# Minibinder variants against Mytilus cellular retinoic acid-binding protein 2

The target is cellular retinoic acid-binding protein 2 from Mytilus.

Target sequence: MALDEIKAQICGKWKLDRSENFDDFLKELGLNVVFRKMAESAKPVVEFTIEDNTIKMISKVSFFNQVINIKLDGEYQQSFEGTEMNCNSKWENNKLITEANPIDGKGKTQKFQRERVNDELVQTMWVGDVVCVRTFKPTD

Starting binder sequence: NKELVKALKNRDPEVLVRIALAMVGMSLASEKQGVSADNIKQIKKYPSTPKGKRKLDKAVKKFEKGDFDPEEFLKIMEEN

This is the structural model for those sequences.
């Protein structure tokens, strides 16, 4: 079952270890240089859990956290700070894949892929022509 | 960056939330729209001590002079 495989491979706590092209990814999204430098310096912890057929992704830096609910059974809306996205997620070839499209046509389509590779969580992110990779290691 | 410095000096909660969102890697965020009330509540709890507030003021002055130290900022936001 997809959720059983996701629980075995993706769930748990993951601490950011390294990033590739994250500045270019953020620049493509329109963040100014100060916000990009703050984001590059951060080492968030991401936790994945499963509740009621929903994959909950909790991202934390210090006291601040954000929760994203990922669903496999159809389109779902993800509202984040005034940006409404139509999201579709699937589990395919041991990869958790999400495509997010802006609902009102403002903003850019984003794609995310999460995969466990050699006890690391590899997150690949696409926006426009930019590909960014953020790699996380298991943490307590 | 003049407006950003002013907002940081005033502890503008919207600007602080946008920084925190960038730090957690929330690529879905839009800089063109407002921030949620729940996120403002999170950010207004910190720094919660007079010592933390003074450290933040100091870090903003460094930023104003062109000394970017994102790790110092993160550490101050982590302190209670």
């Amino acid at each position: 079952m997809a959720l059983d495989e996701i629980k075995a491979q993706i769930c748990g706590k993951w601490k950011l270890d390294r990033s590739e092209n994250f500045d270019d990814f953020l620049k493509e999204l329109g963040l100014n240089v100060v916000f990009r430098k703050m984001a590059e310096s951060a080492k968030p912890v991401v936790e994945f859990t499963i509740e009621d057929n929903t994959i909950k992704m909790i991202s934390k830096v210090s006291f601040f956290n954000q929760v994203i609910n990922i669903k496999l059974d159809g389109e779902y809306q993800q509202s984040f700070e005034g940006t409404e996205m139509n999201c579709n997620s699937k589990w395919e070839n041991n990869k958790l894949i999400t495509e997010a499209n802006p609902i009102d046509g403002k903003g850019k389509t984003q794609k995310f892929q999460r995969e466990r590779v050699n006890d690391e969580l590899v997150q690949t992110m696409w926006v426009g022509d930019v590909v960014c990779v953020r790699t996380f290691k298991p943490t307590d | 960056n003049k407006e950003l410095v002013k907002a940081l000096k005033n502890r503008d909660p919207e600007v602080l939330v946008r920084i925190a969102l960038a730090m957690v890697g929330m690529s879905l965020a839009s800089e063109k729209q407002g921030v949620s009330a729940d996120n403002i509540k999170q950010i207004k709890k910190y720094p919660s001590t007079p010592k933390g507030k003074r450290k933040l003021d100091k870090a903003v002055k460094k930023f104003e002079k062109g000394d970017f130290d994102p790790e110092e900022f993160l550490k101050i936001m982590e302190e209670n």

All structures here are predicted, and the binding outcomes are computed from their interfaces rather than measured.

## Helices 2 and 3 and the loop between them

Trial 1 swaps A to L at position 22, in the binder's helix 2, and the variant ranks far lower than the starting design. The alanine only grazes target L31, F35 and A39. With leucine, the binder cannot be placed reliably on the target. The surroundings are nonpolar, so the likely difficulty is a lack of room for the larger side chain.

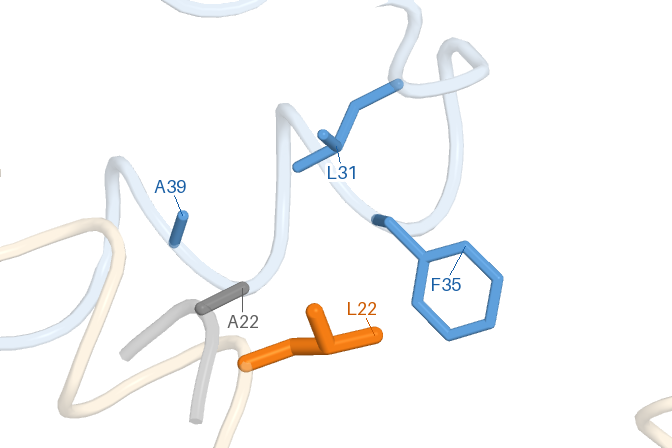
A to L at position 22, with the old side chain in gray, the new one in orange and target L31, F35 and A39 in blue. Throughout, dashed lines are the polar contacts of just the one model drawn; some don't hold up in repeat predictions, and the text doesn't count them.

Trial 2 swaps N to L at position 39, in helix 3, giving a poorer predicted binder than the start. The asparagine rests against target F64 and hydrogen bonds to target Q66 and E81. Leucine is similar in size, but its side chain can form neither bond. That may explain the drop, although the modelled complex is too uncertain to show where leucine sits.

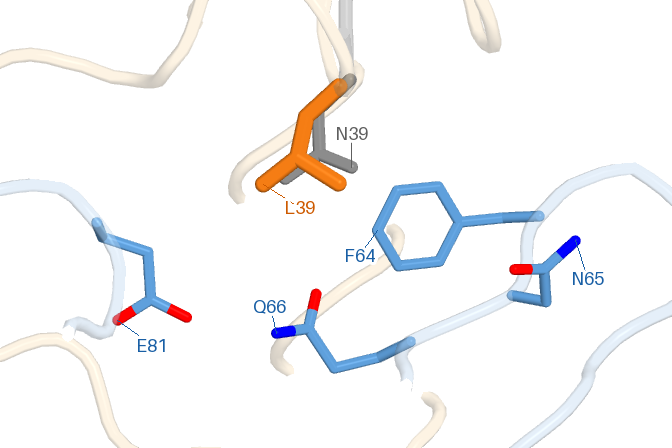
N to L at position 39, beside target F64, N65, Q66 and E81.

Trial 3 swaps S to P at position 27, in the loop after helix 2. This variant scores above the start and becomes the best design so far. Serine hydrogen bonds to target Q110, whereas proline lies against target L26 and L31. Covering these leucines with a nonpolar ring appears to be worth more than the bond, and proline's restricted backbone may also steady the loop.

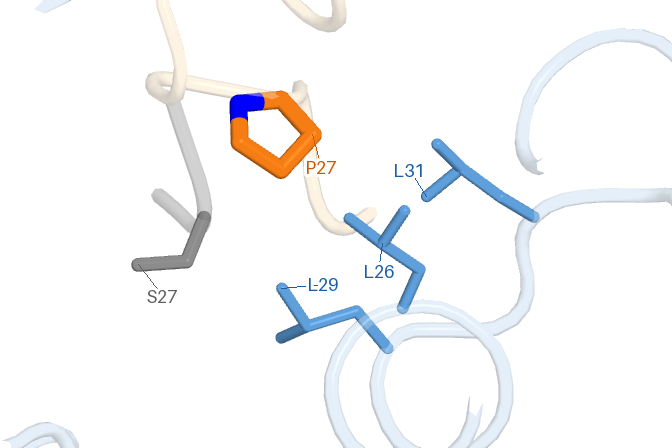
S to P at position 27, with the old binder laid onto the new pose near target L26, L29 and L31.

Trial 4 swaps I to K at position 19, in helix 2, and predicted affinity is far lower than for the best design so far. Isoleucine meets F35 and M38, a hydrophobic patch on a target helix. The lysine variant has no dependable predicted placement, plausibly because burying a charge against that patch would strip away its water without offering a polar partner.

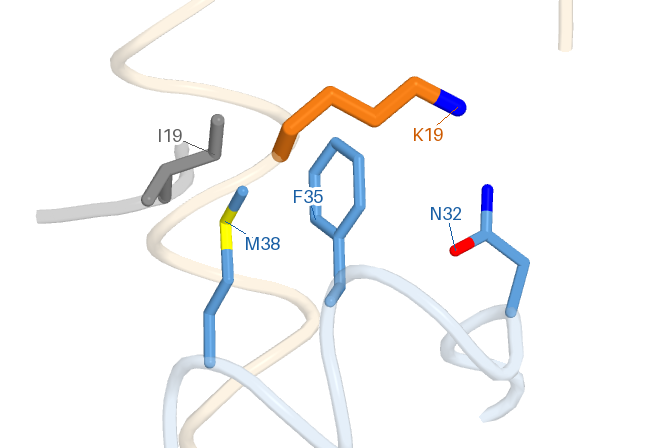
I to K at position 19, with the variant laid onto the earlier design's pose near target N32, F35 and M38.

Trial 5 swaps N to I at position 39. The result is expected to be a much weaker binder, and its position on the target is uncertain. Isoleucine cannot reproduce the asparagine's hydrogen bonds to target Q66 and E81. It also branches close to the backbone, which may make it awkward to fit beside target F64.

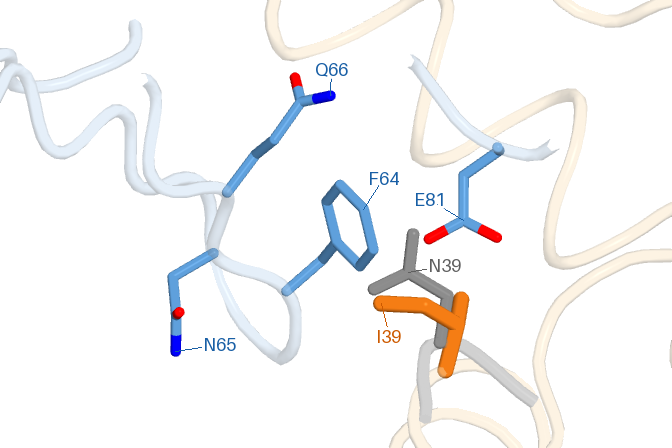
N to I at position 39, with target F64, N65, Q66 and E81.

Trial 6 swaps N to L at position 39, this time with binder P27 present, and the variant ranks lower than the best design so far. Leucine touches target F64 and Q66, but the hydrogen bonds to Q66 and E81 are gone. Binder L21, M26 and L28 also lose contact with target F80. The asparagine's bonds may therefore help hold this whole region against the target.

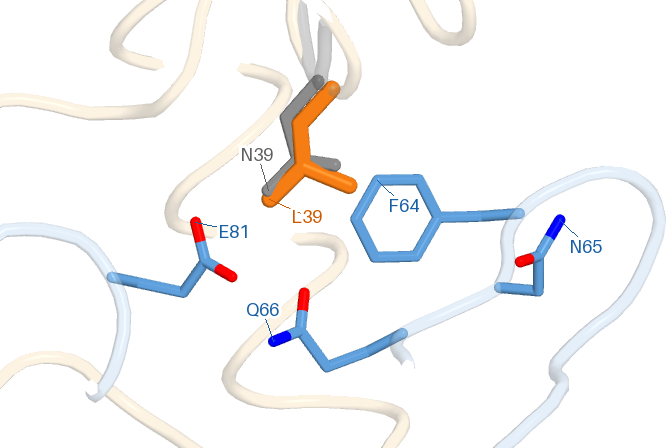
N to L at position 39, shown among target F64, N65, Q66 and E81.

Trial 7 swaps Q to L at position 33, in the loop between helices 2 and 3. Predicted affinity is about the same, and the swap is not kept. Glutamine lies against target T83 and hydrogen bonds to it, while leucine hardly reaches it. This bond seems to contribute little, perhaps because water can readily replace it.

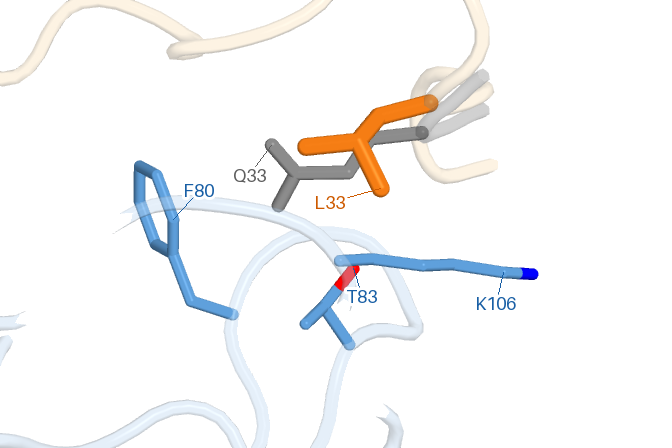
Q to L at position 33, near target F80, T83 and K106.

Trial 8 swaps L to V at position 21, in helix 2, and scores below the best design so far. Leucine spans target F64, Q66, F80 and E81, but the shorter valine retains only F64 and E81. Binder M26 and L28 also come away from target F80. New contacts from binder V24, A29 and Q33 to target Q66, T83 and G82, respectively, apparently do not make up for the lost packing around that aromatic ring.

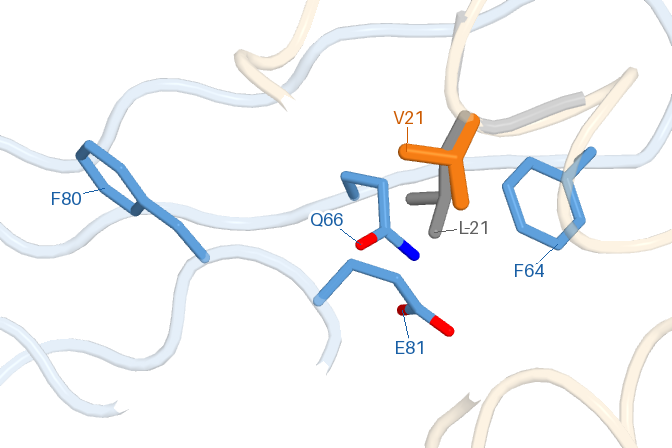
L to V at position 21, with target F64, Q66, F80 and E81.

Trial 9 swaps N to R at position 39 and yields a poorer predicted binder. Arginine keeps the contact with target F64, hydrogen bonds to the backbone of target N65 and forms a salt bridge with target E81. However, the asparagine's bond to target Q66 disappears, binder L21 loses target Q66 and F80, and binder L28 loses F80 too. Accommodating the long side chain may cost more than the charge pair provides, and N39 stays.

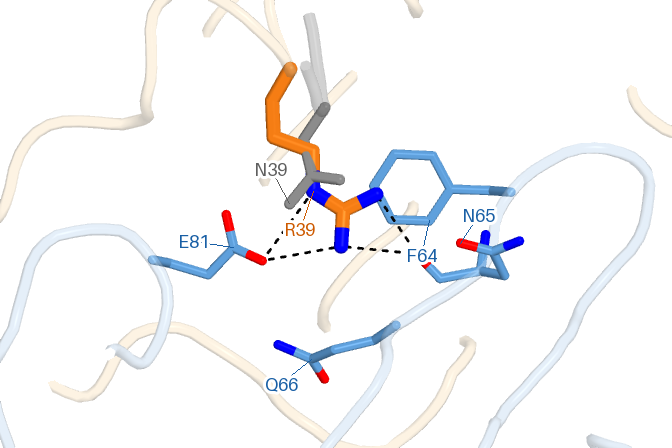
N to R at position 39, alongside target F64, N65, Q66 and E81.

## Helix 5 and the surface around target F63

Trial 10 swaps L to F at position 74, in the binder's helix 5. The variant ranks about level with the best design so far and is not carried forward. Leucine sits against target S41 and A42, while phenylalanine reaches target F63 instead. One set of contacts seems to be traded for another of similar value.

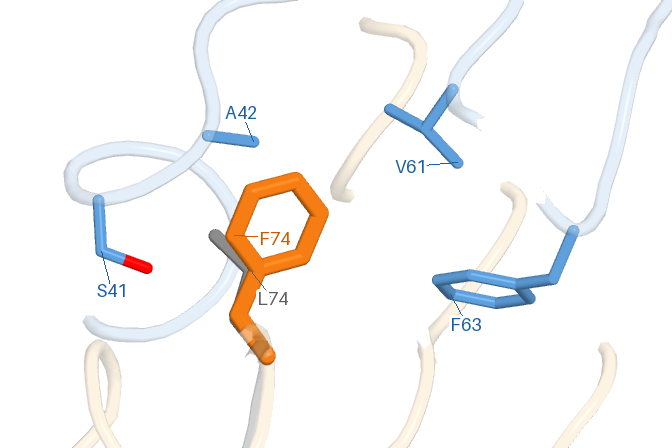
L to F at position 74, near target S41, A42, V61 and F63.

Trial 11 swaps L to V at position 74. Predicted affinity is far higher, making this the best design so far. Valine retains target S41 and A42 and adds M38. Binder A20 and A22 gain contacts with target F63 and A39, respectively, while binder L4, M23 and V24 lose theirs with target V34, M38 and F64. The compact side chain may let the binder settle into a better fit, though these mixed changes do not fully explain so large a gain.

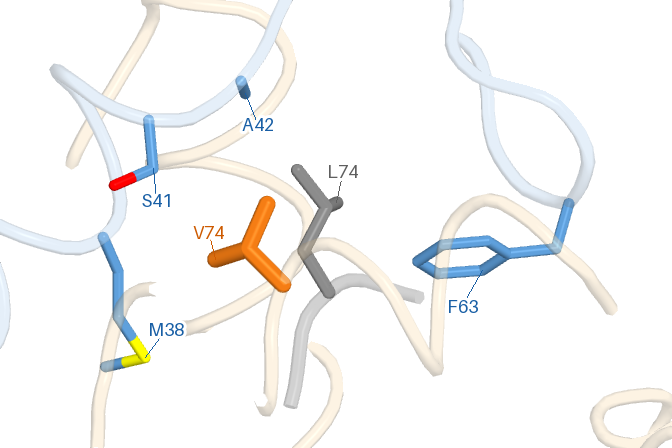
L to V at position 74, with target M38, S41, A42 and F63.

Trial 12 swaps P to F at position 47, in helix 3. The variant is expected to be a stronger binder and becomes the best design so far, retaining P27 and V74. Proline has no consistent contact with the target, whereas phenylalanine meets target F63. Binder F73 gains contact with target M38, and the backbone of binder M77 bonds to target S62. Binder E78 trades a hydrogen bond from its own backbone to S62 for one to the backbone of S62, and binder A22 loses target A39. Both aromatic packing and the removal of proline from a helix could contribute.

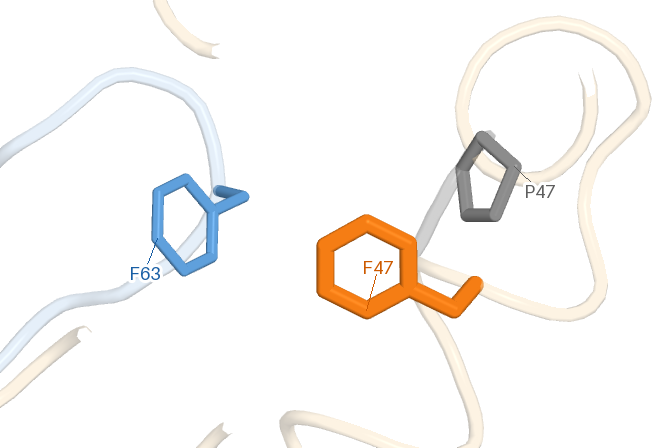
P to F at position 47, beside target F63.

Trial 13 swaps F to Y at position 73, in helix 5, and the design ranks lower. Either ring touches target M38. Elsewhere, binder L4 gains target V34 and F35 and binder V24 gains target F64, but binder P27 leaves target L26 and binder E78 no longer presses against target S62. The added hydroxyl may be poorly accommodated and nudge the binder, although the local contact does not reveal a cause.

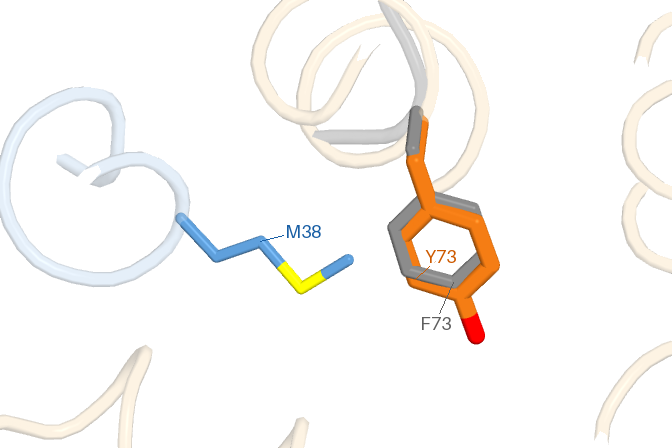
F to Y at position 73, next to target M38.

Trial 14 swaps V to L at position 74 and scores far below the best design so far. Where valine touches target M38, S41 and A42, leucine keeps only S41. Binder M23 regains target M38, but binder E78 loses its packing against target S62 and its bond to that residue's backbone. The predicted preference for valine thus holds with binder F47 present, possibly because it seats helix 5 more snugly.

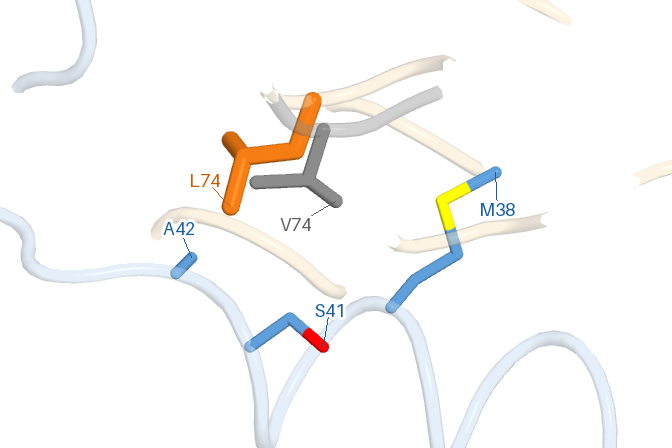
V to L at position 74, with target M38, S41 and A42.

## Contacts with the target's helices and loops

Trial 15 swaps I to L at position 19, in the binder's helix 2, and predicted affinity is lower. Isoleucine reaches both target F35 and M38, while leucine reaches only F35. Binder V74 also loses M38, although binder A22 and M23 pick it up and binder V24 gains target F64. Since the two side chains are equal in size and both nonpolar, the position of the branch probably matters.

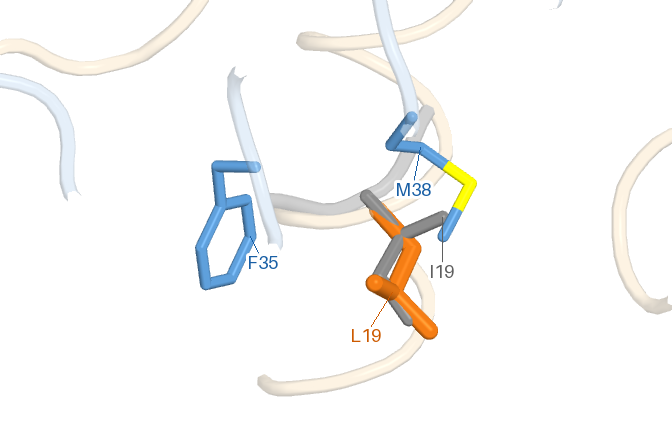
I to L at position 19, beside target F35 and M38.

Trial 16 swaps A to V at position 29, in the loop after helix 2, and gives a comparable predicted binder, so alanine stays. Alanine only brushes target L29 and G30, whereas valine makes fuller contact with target L29 and L31. The extra nonpolar contact brings no clear benefit, and the contacts alone do not say why.

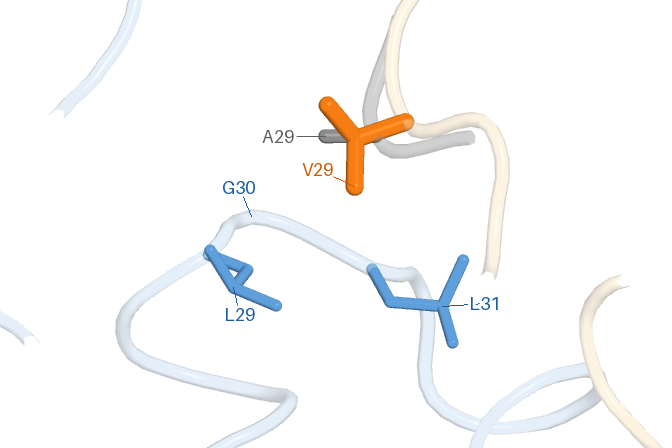
A to V at position 29, near target L29, G30 and L31.

Trial 17 swaps M to S at position 77, in helix 5, and the variant is expected to be a much weaker binder. Methionine lies against target F63 while its backbone hydrogen bonds to target S62. Serine keeps both interactions, adds a backbone-to-backbone bond with S62 and touches target V61, and binder V24 gains target F64. These contacts do not explain the drop. One possibility is that small, polar serine buries much less hydrophobic surface, even with more neighbours.

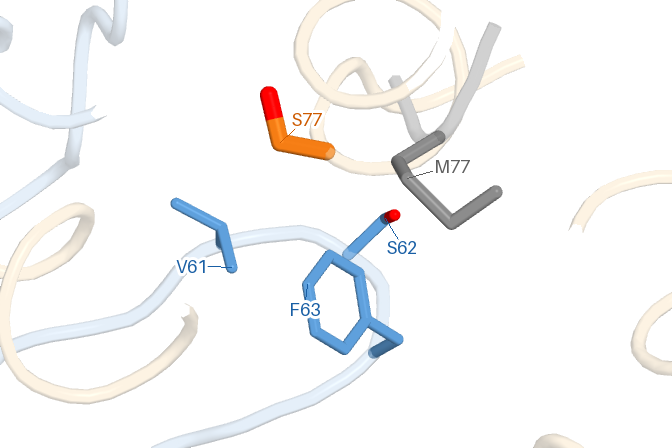
M to S at position 77, with target V61, S62 and F63.

## The whole interface

The best design overall comes from trial 12 and ranks far higher than the start, with a confidently predicted interface. It carries S to P at position 27, P to F at position 47 and L to V at position 74.

Final binder sequence: NKELVKALKNRDPEVLVRIALAMVGMPLASEKQGVSADNIKQIKKYFSTPKGKRKLDKAVKKFEKGDFDPEEFVKIMEEN

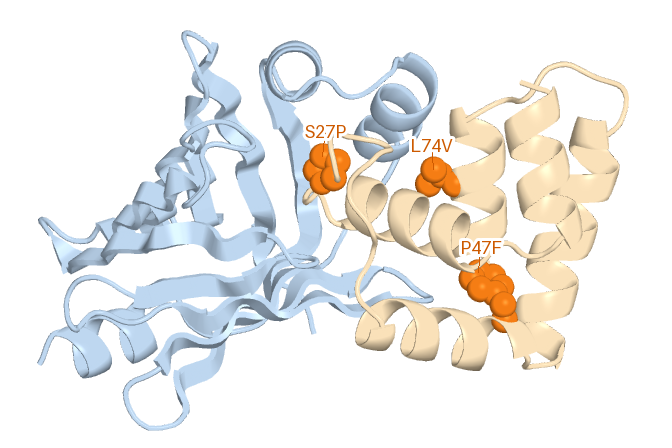
The whole final complex, with the target in pale blue, the binder in pale orange and the side chains that differ from the start as orange spheres.

The predictions favor closely fitted nonpolar side chains along the target's helical face. Binder I19 covers target F35 and M38, binder V74 fits against target M38, S41 and A42, and binder F73 also meets M38. Nearby, they favor a small alanine at binder position 22 and a proline at 27 against target L26 and L31.

Around target F63, the favored side chains are large and hydrophobic, including binder F47 and M77. On the target's strands, binder L21 supplies the reach to span target F64 and F80. The polar residue to preserve is binder N39, whose short amide bonds to both target Q66 and E81. Binder loop positions 29 and 33 appear more tolerant.

The predictions argue against lysine or leucine at binder position 19, a shorter side chain at 21, added bulk at 22, and leucine, isoleucine or arginine at 39. In helix 5, they disfavor a ring hydroxyl at 73, leucine or phenylalanine in place of valine at 74, and a small polar residue at 77.